How does a small helical protein hold on to a sheet of mostly greasy side chains bordered by charged loops? It has to cover the nonpolar surface closely while negotiating the lysines and aspartates at the edges. That is the problem posed by this site on a PorT family protein from Tenacibaculum. All structures here are computed, and every effect comes from comparing predicted interfaces, with nothing measured.

The target: MGNTTINAQSDNTTIFGIKGGVNLSKINNGKNKLGMVIGAFAEFKMSDKFSIQPELLYSKQGAKFGSNNLKLNYINVPVLAKFSPINKISIEAGPQLGYLLSKSGGTLAKSNYKKLDLSAVIGLNYQISETIGIDARYNLGLKDITKTPGKHKIKFFNFCYLINFKN

The starting design, a 76-residue minibinder: PSEEQKMTLFMNEFTAMPEFLPKMFKLMYKAVDEVDALPNDDEEAIAKILKTKFKNAAKLMKDNKKTMKAYEAAYQ

The two are predicted to dock like this:
């Protein structure tokens, strides 16, 4: 036997934190709309140089179409692989699931928008210290956000400030 | 561990991560497709689908960690 209790803390490699920042998003041929993002993350170390980091984000997105601003607010759940080739710098990539919370503006009713969205994420993370970091990401929509087939994929770039709560 | 052992470990871990990402993408594609197939935006039905996909995602992460832990142990 020898096992006491099941103790997931034996390796102690999980890092939790919060993040916040800005989005620049657009849809199709619309213009970039400024938004915000805030949320939390958990980084699970897989090895010395590789991590998997799920996140839970509230993300304000959309696009400008002349005088008509489409606003789309999502809960985003990216699950990113992180590769840290050198100290303080990581490359991030992975899928991101989005759940539509609210919509305003634009010409289509909310019922014409899908509840779920899927995007691919690629980004960079720089840890200024063990506690404070920044990231920059490009998010490329992989499916239409509207129920009618078309060219309605959202794209956005974001910059975030991160605070790590090391365990 | 020698520098060659460190490089071999890195290469093994590097190849394991590419398998994780495609599986996670496929899982999320399935989640979107299943919700899109619902006759309406029934929030309870959507939540049920997502709960199952979340459990599957956690298993993928756990399996990947097991693989990388095994690689590290082999080079200790």
């Amino acid at each position: 036997m020898g096992n006491t209790t099941i103790n997931a803390q034996s390796d102690n490699t999980t890092i939790f934190g919060i993040k916040g920042g800005v989005n620049l998003s657009k849809i199709n041929n619309g213009k970039n709309k400024l938004g915000m993002v805030i949320g939390a993350f958990a980084e699970f170390k897989m090895s010395d140089k590789f991590s998997i980091q799920p996140e839970l984000l509230y993300s304000k997105q959309g696009a400008k179409f002349g005088s008509n601003n489409l606003k789309l607010n999502y809960i985003n759940v990216p699950v990113l692989a992180k590769f840290s080739p050198i100290n303080k710098i990581s490359i991030e990539a992975g899928p991101q699931l989005g759940y539509l919370l609210s919509k305003s503006g634009g010409t289509l009713a909310k019922s014409n928008y899908k509840k779920l969205d899927l995007s691919a994420v690629i980004g960079l993370n720089y840890q200024i210290s063990e506690t404070i970091g920044i990231d920059a990401r490009y998010n490329l929509g992989l499916k239409d956000i509207t129920k009618t087939p078309g060219k309605h994929k959202i794209k956005f770039f974001n910059f975030c400030y991160l605070i790590n709560f090391k365990n | 561990p020698s520098e060659e052992q460190k490089m071999t470990l890195f290469m093994n871990e590097f190849t394991a991560m590419p398998e994780f990402l495609p599986k996670m993408f496929k899982l999320m594609y399935k989640a979107v497709d299943e919700v899109d197939a619902l006759p309406n935006d029934d929030e309870e039905a959507i939540a049920k689908i997502l709960k199952t996909k979340f459990k599957n995602a956690a298993k993928l992460m756990k399996d990947n960690k097991k693989t990388m832990k095994a690689y590290e142990a082999a080079y200790q």

The binder's first helix runs across the target's strands, from Phe50 past Pro95 to Leu116. A loop then passes the target's Lys115, and a second helix returns toward its Ile52 and Met46. Each trial makes a few replacements in the best design so far and is judged against it.

Trial 1 changes the binder's Phe14 to Gln, Met24 to Phe and Leu50 to Lys. Given these, the model expects greatly diminished binding, and it cannot place the binder reliably. The original residues rest on the target's Phe50, its Val79 and Pro95, and its Leu116, respectively. Two greasy contacts turn polar while a flexible chain becomes a rigid ring, and any of these could be responsible.

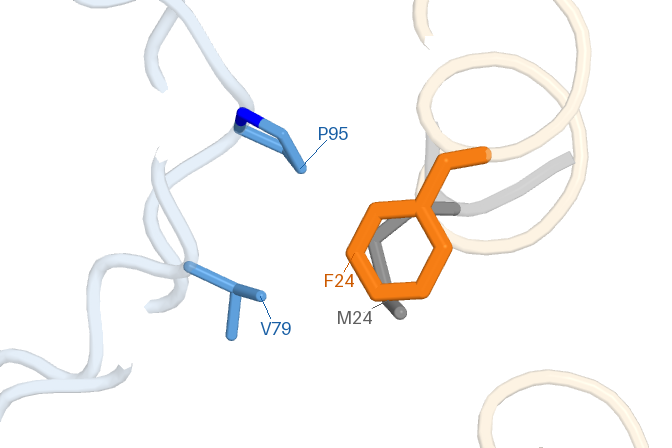
Met24 to Phe beside the target's Val79 and Pro95, with the old side chain gray, the new one orange and target residues blue. Throughout, dashed lines are the polar contacts of just the one model drawn; the description keeps to bonds found in a majority of the models.

Trial 2 changes Leu21 to Phe, Val35 to Leu and Asp41 to Glu. According to the structural model, binding falls steeply, with no trustworthy arrangement of the complex. Leu21 lies on the target's Ala81, Val35 touches its Leu116, and Asp41 pairs with its Lys147. Each replacement keeps the general chemistry but adds size, so crowding is a possible cause.

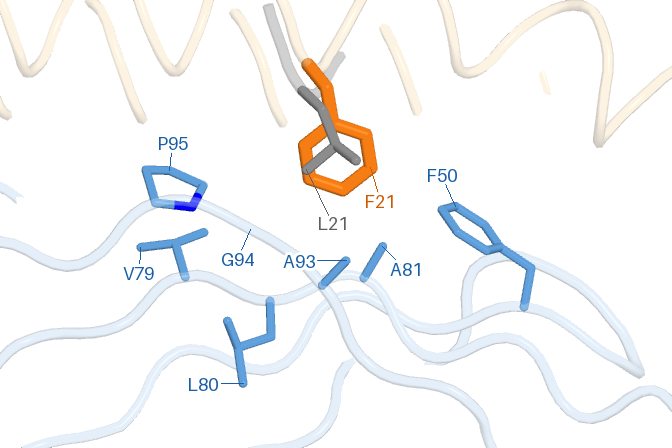
Leu21 to Phe near the target's Val79, Ala81, Ala93 and Pro95.

Trial 3 changes Phe10 to Trp, Ala31 to Leu and Asp36 to Trp. Predicted affinity is sharply down, and the binder's position becomes uncertain. Originally, Phe10 sits against the target's Phe50 and Phe83, Ala31 grazes Leu116, and Asp36 forms a salt bridge with Lys114. Tryptophan cannot supply that charge, and all the new side chains need extra room.

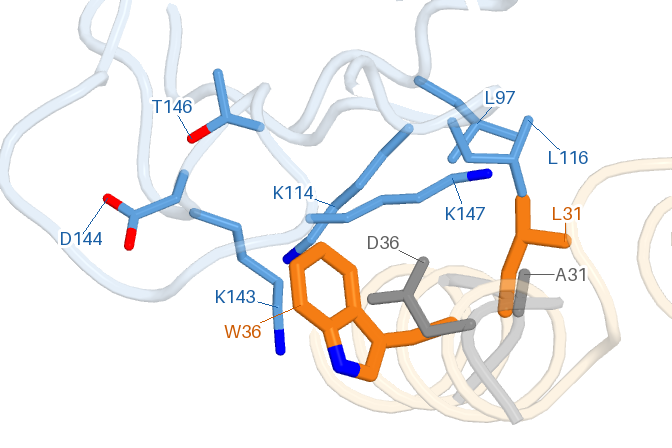
Asp36 to Trp and Ala31 to Leu, overlaid on the earlier design's pose, near the target's Lys114, Leu116 and Lys143.

Trial 4 changes Glu13 to Ser, Val32 to Met and Asp33 to Glu. With these, the binder's predicted hold is essentially unchanged. Ser13 gives up a hydrogen bond to the target's Ser47 and touches Phe50 instead. Met32 keeps valine's contacts with the target's Leu116 and Lys143 and also reaches Lys114, while Glu33 loses the salt bridge to Lys143. Either the lost polar contacts matter little or the added packing offsets them.

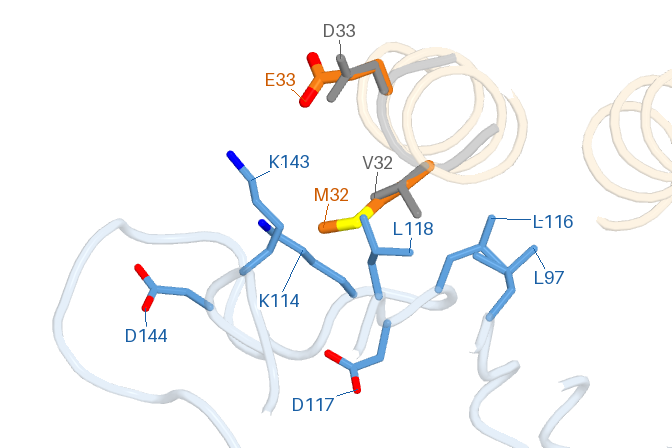
Val32 to Met and Asp33 to Glu near the target's Lys114, Leu116 and Lys143.

Trial 5 changes Glu13 to Arg, Phe25 to Gln and Met61 to Phe. Given this set, the model expects much the same binding. Arg13 finds no lasting partner. Phe25 spans the target's Gly94, Pro95, Ala120 and Leu142, whereas Gln25 meets only Pro95. Phe61 stays on the target's Phe44 and Ile52 but trades Pro54 for Met46, and the binder's Met17 shifts toward Met46 and Ile52. That repacking may compensate for the ring lost at position 25.

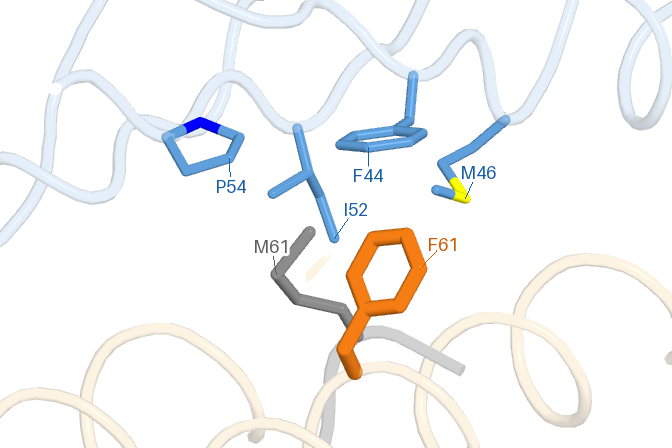
Met61 to Phe among the target's Phe44, Met46, Ile52 and Pro54.

Trial 6 changes Phe20 to Ile, Ala31 to Leu and Val35 to Asp. The structural model has binding decreasing greatly and settles on no dependable complex. Phe20 covers the target's Ile52, and the other two positions face its Leu116. Aspartate is a poor partner for leucine because burying a charge is costly. However, Leu31 also appears in trial 3, so it is a suspect too.

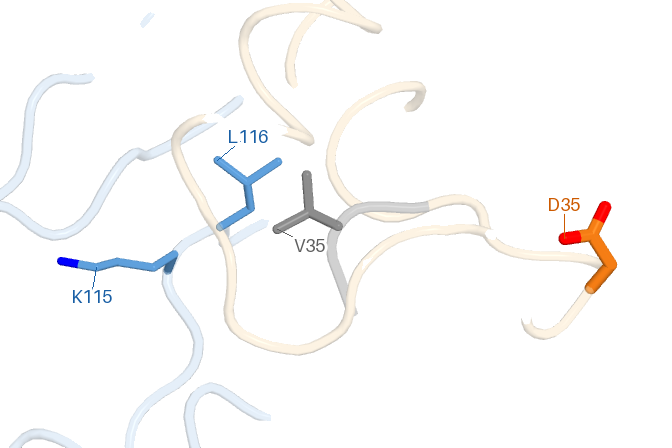
Val35 to Asp, overlaid on the earlier design's pose, beside the target's Lys115 and Leu116.

Trial 7 changes Met28 to Arg and Met68 to Ile. Predicted affinity stays about level. Met28 nestles among the target's Val79, Pro95, Gln96, Leu97 and Leu118. Arg28 keeps Pro95 and Leu97 and hydrogen bonds to the backbone of Val77, so its long stem and polar tip may together stand in for methionine. Ile68 retains the target's Met46 but loses Phe50.

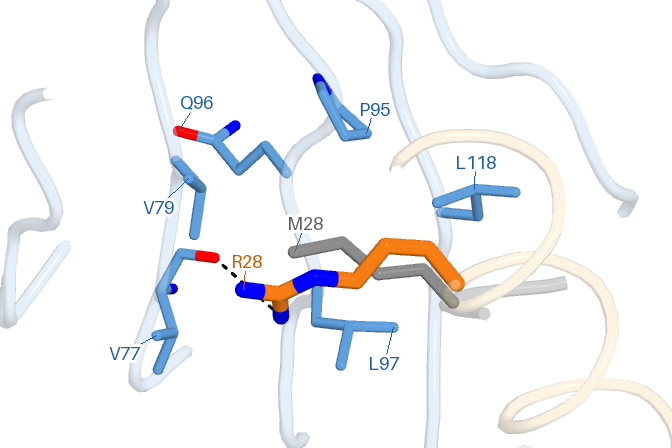
Met28 to Arg near the target's Val77, Val79, Pro95, Leu97 and Leu118.

Trial 8 changes Glu13 to Val, Leu50 to Lys and Met68 to Thr. With these, the modelled hold loosens drastically, and no convincing placement emerges. The original side chains meet the target's Ser47, its Leu116, and its Met46 and Phe50, respectively. Valine and threonine are less comfortable in helices than the residues they replace. Lys50, shared with trial 1, also brings positive charge toward a lysine-rich loop of the target, though it is never tested alone.

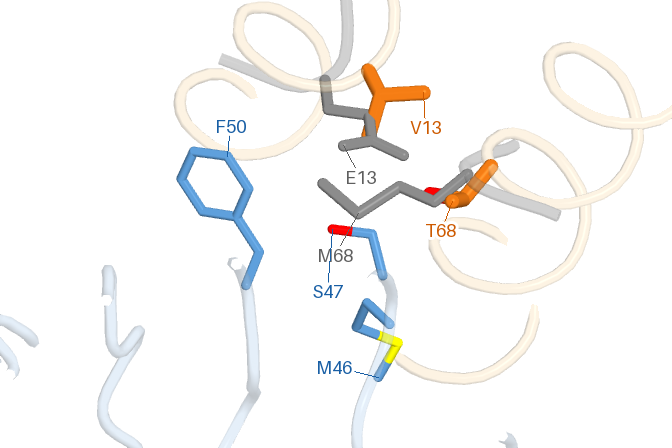
Met68 to Thr and Glu13 to Val near the target's Met46, Ser47 and Phe50.

Trial 9 changes Phe10 to Met, Glu13 to Thr and Asp33 to Phe. Given these, the model expects far weaker binding and is unsure where the binder sits. The replacements remove the ring against the target's Phe50 and Phe83, along with the partners of its Ser47 and Lys143. Trial 4 loses both polar contacts with little effect, which casts some suspicion on position 10, although Thr13 or Phe33 could bring problems of their own.

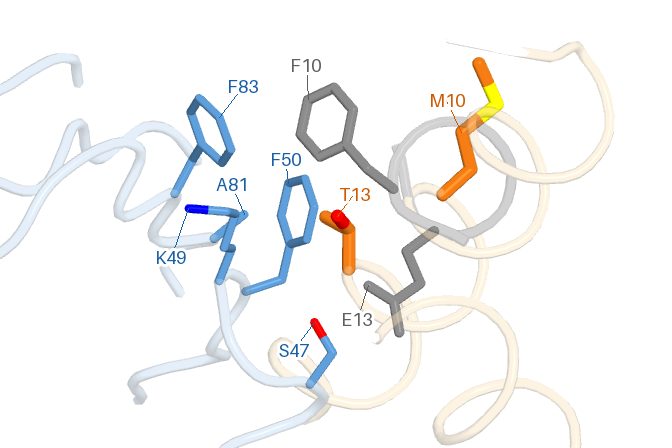
Phe10 to Met and Glu13 to Thr, overlaid on the earlier design's pose, near the target's Ser47, Phe50 and Phe83.

Trial 10 changes Tyr29 to Lys and Glu72 to Lys. According to the structural model, the pair increases binding. Glu72 sits near the like charge of the target's Asp48, whereas Lys72 forms a salt bridge with Asp11, which the binder's Lys65 releases. Lys29 keeps tyrosine's contact with the target's Leu118, loses Leu142 and lies near the positive Lys143, which hardly looks helpful. Relief of repulsion at position 72 is thus a plausible explanation, though an unisolated one. Both lysines are carried forward.

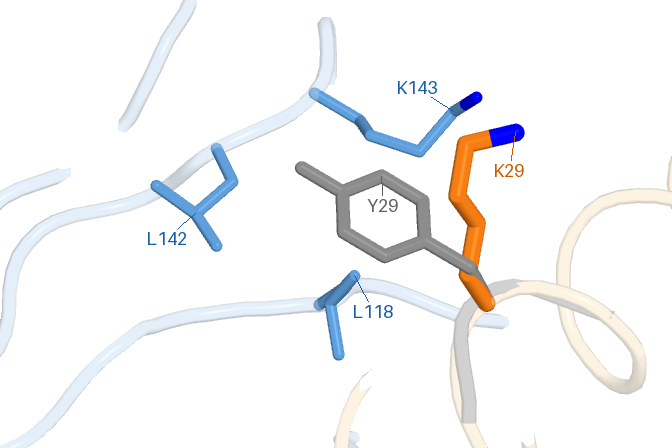
Tyr29 to Lys beside the target's Leu118, Leu142 and Lys143.

Trial 11 changes Leu21 to Asn, Pro22 to Thr and Ala45 to Lys. Predicted affinity is up. Where Leu21 rests on the target's Ala81, Asn21 hydrogen bonds to the backbone of Ala93, and the binder's Asn64 gains contact with the target's Met46. Positions 22 and 45 have no regular target partner before or after, but removing a proline could steady the first helix. The credit cannot be divided, and all three replacements join the best design so far.

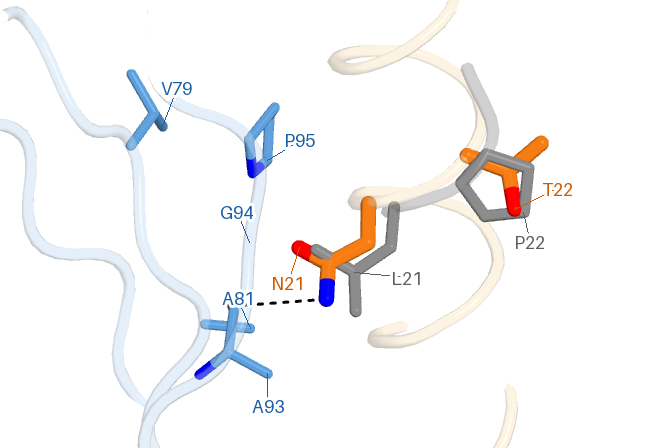
Leu21 to Asn and Pro22 to Thr near the target's Ala81, Ala93 and Pro95.

Trial 12 changes Asn21 to Leu and Phe25 to Tyr. With this pair, the predicted hold is about the same. Leu21 replaces the backbone hydrogen bond with packing on the target's Ala81 and Ala93. Tyr25 keeps the target's Pro95 and Leu142, exchanging Gly94 and Ala120 for Leu118. Unless tyrosine masks a loss, the hydrogen bond is not what drives the gain in trial 11.

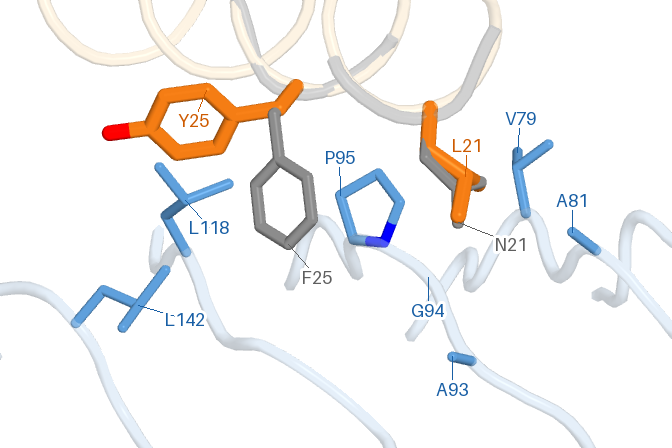
Phe25 to Tyr and Asn21 to Leu near the target's Ala81, Ala93, Pro95, Leu118 and Leu142.

Trial 13 changes Asp41 to Phe, Met68 to Gln and Lys72 to Ile. Given these, the model expects severely diminished binding. Phe41 still touches the target's Lys115 but cannot pair with Lys147. Gln68 keeps the target's Met46 and adds Phe50, while position 72, by now only brushing the target, remains peripheral. The binder's Phe10, Met17 and Ile46 also lose contact with the target's Phe50, Ile52 and Lys115, respectively. The missing salt bridge may contribute, but the disturbance spans the interface.

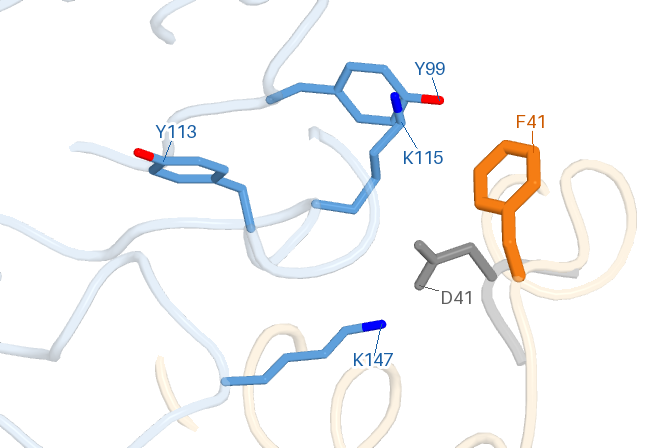
Asp41 to Phe near the target's Tyr113, Lys115 and Lys147.

Trial 14 changes Glu13 to Leu and Lys65 to Phe. In the structural model, this decreases binding. Leu13 keeps the target's Phe50 but loses the hydrogen bond to Ser47, and Phe65 lies on Met46 just as lysine does. Since trials 4 and 5 tolerate losing that bond, the contacts do not readily explain the drop. Greasy side chains may simply suit this polar rim poorly.

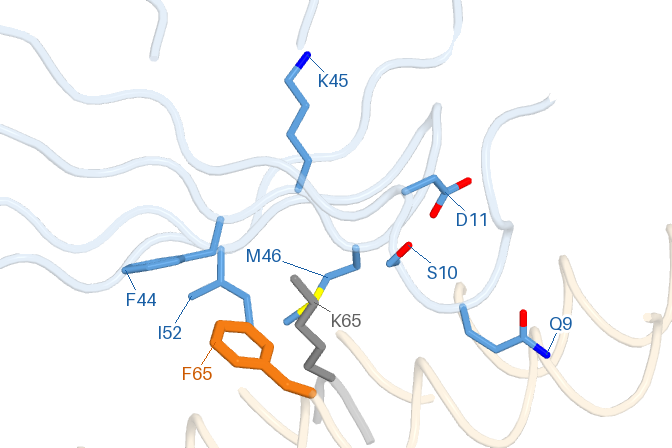
Lys65 to Phe near the target's Asp11, Phe44 and Met46.

Trial 15 changes Val32 to Gln and Lys72 to Gln. Predicted affinity is roughly flat. Gln32 preserves the contacts with the target's Leu116 and Lys143 and adds a hydrogen bond to the Leu116 backbone. Gln72 goes beyond lysine's glancing contact to bond with the backbone of the target's Met46. New hydrogen bonds may only repay the cost of shedding water, and position 72 seems not to need a positive charge.

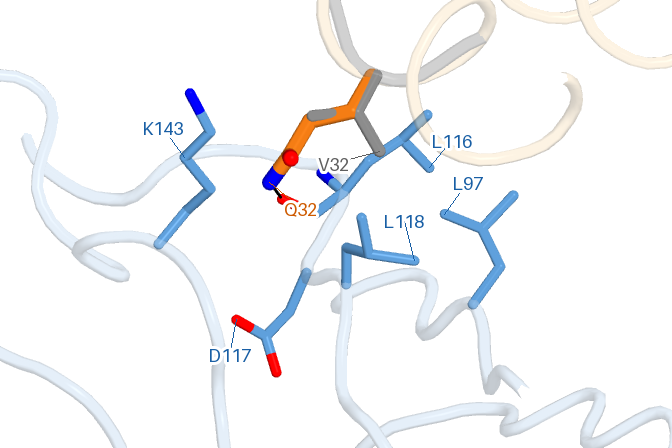
Val32 to Gln near the target's Leu116 and Lys143.

Trial 16 changes Asn21 to Gln and Phe25 to Tyr. With these, the modelled hold barely shifts. The longer Gln21 keeps the bond to the target's Ala93 backbone, adds another to that of Val79 and touches Ala81. Tyr25 settles as in trial 12. With tyrosine present in both trials, leucine and glutamine appear about equally suited to position 21.

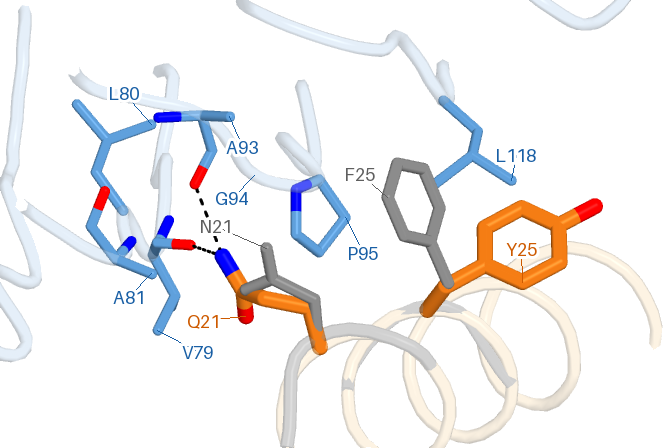
Phe25 to Tyr and Asn21 to Gln near the target's Val79, Ala81, Ala93 and Pro95.

The best design overall comes from trial 11 and carries Leu21 to Asn, Pro22 to Thr, Tyr29 to Lys, Ala45 to Lys and Glu72 to Lys. It is predicted to bind far better than the start, through a confidently modelled interface.

Its sequence: PSEEQKMTLFMNEFTAMPEFNTKMFKLMKKAVDEVDALPNDDEEKIAKILKTKFKNAAKLMKDNKKTMKAYKAAYQ

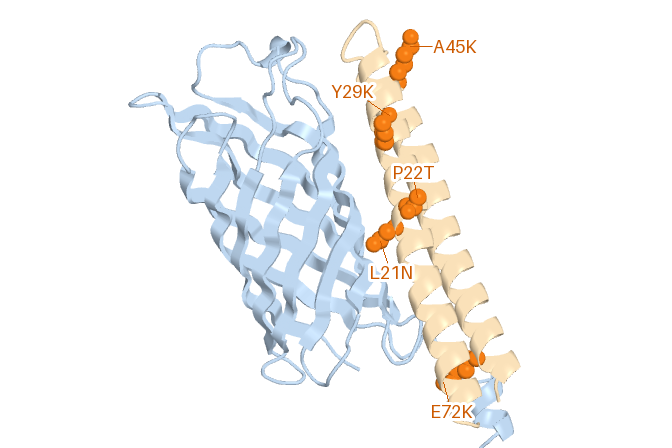
The whole final complex, with the target pale blue, the binder pale orange and side chains that differ from the start as orange spheres.

What does this target want? The predictions favor a long nonpolar face. On the binder, that means rings at 10, 14 and 20 for the target's Phe50, Phe83 and Ile52, methionines at 17 and 24 over its strands, and a compact valine at 35 against its Leu116. Phe25 and Met28 cover the area around the target's Pro95, and Met61 and Met68 cover its Ile52 and Met46, although these positions accept some alternatives, as do 21 and 32. At the edges, the predictions favor keeping Asp36 and Asp41 opposite the target's Lys114 and Lys147, polar residues at 13 and 65, and lysine or glutamine at 72. Threonine in place of Pro22 belongs to a favored set as well.

The changes to avoid are extra bulk at binder positions 31 and 35, charge at 35 or 50, and greasy replacements for the charged rim residues. Each appears only in combination with others, so these are cautions drawn from the predictions, with no single residue proven responsible.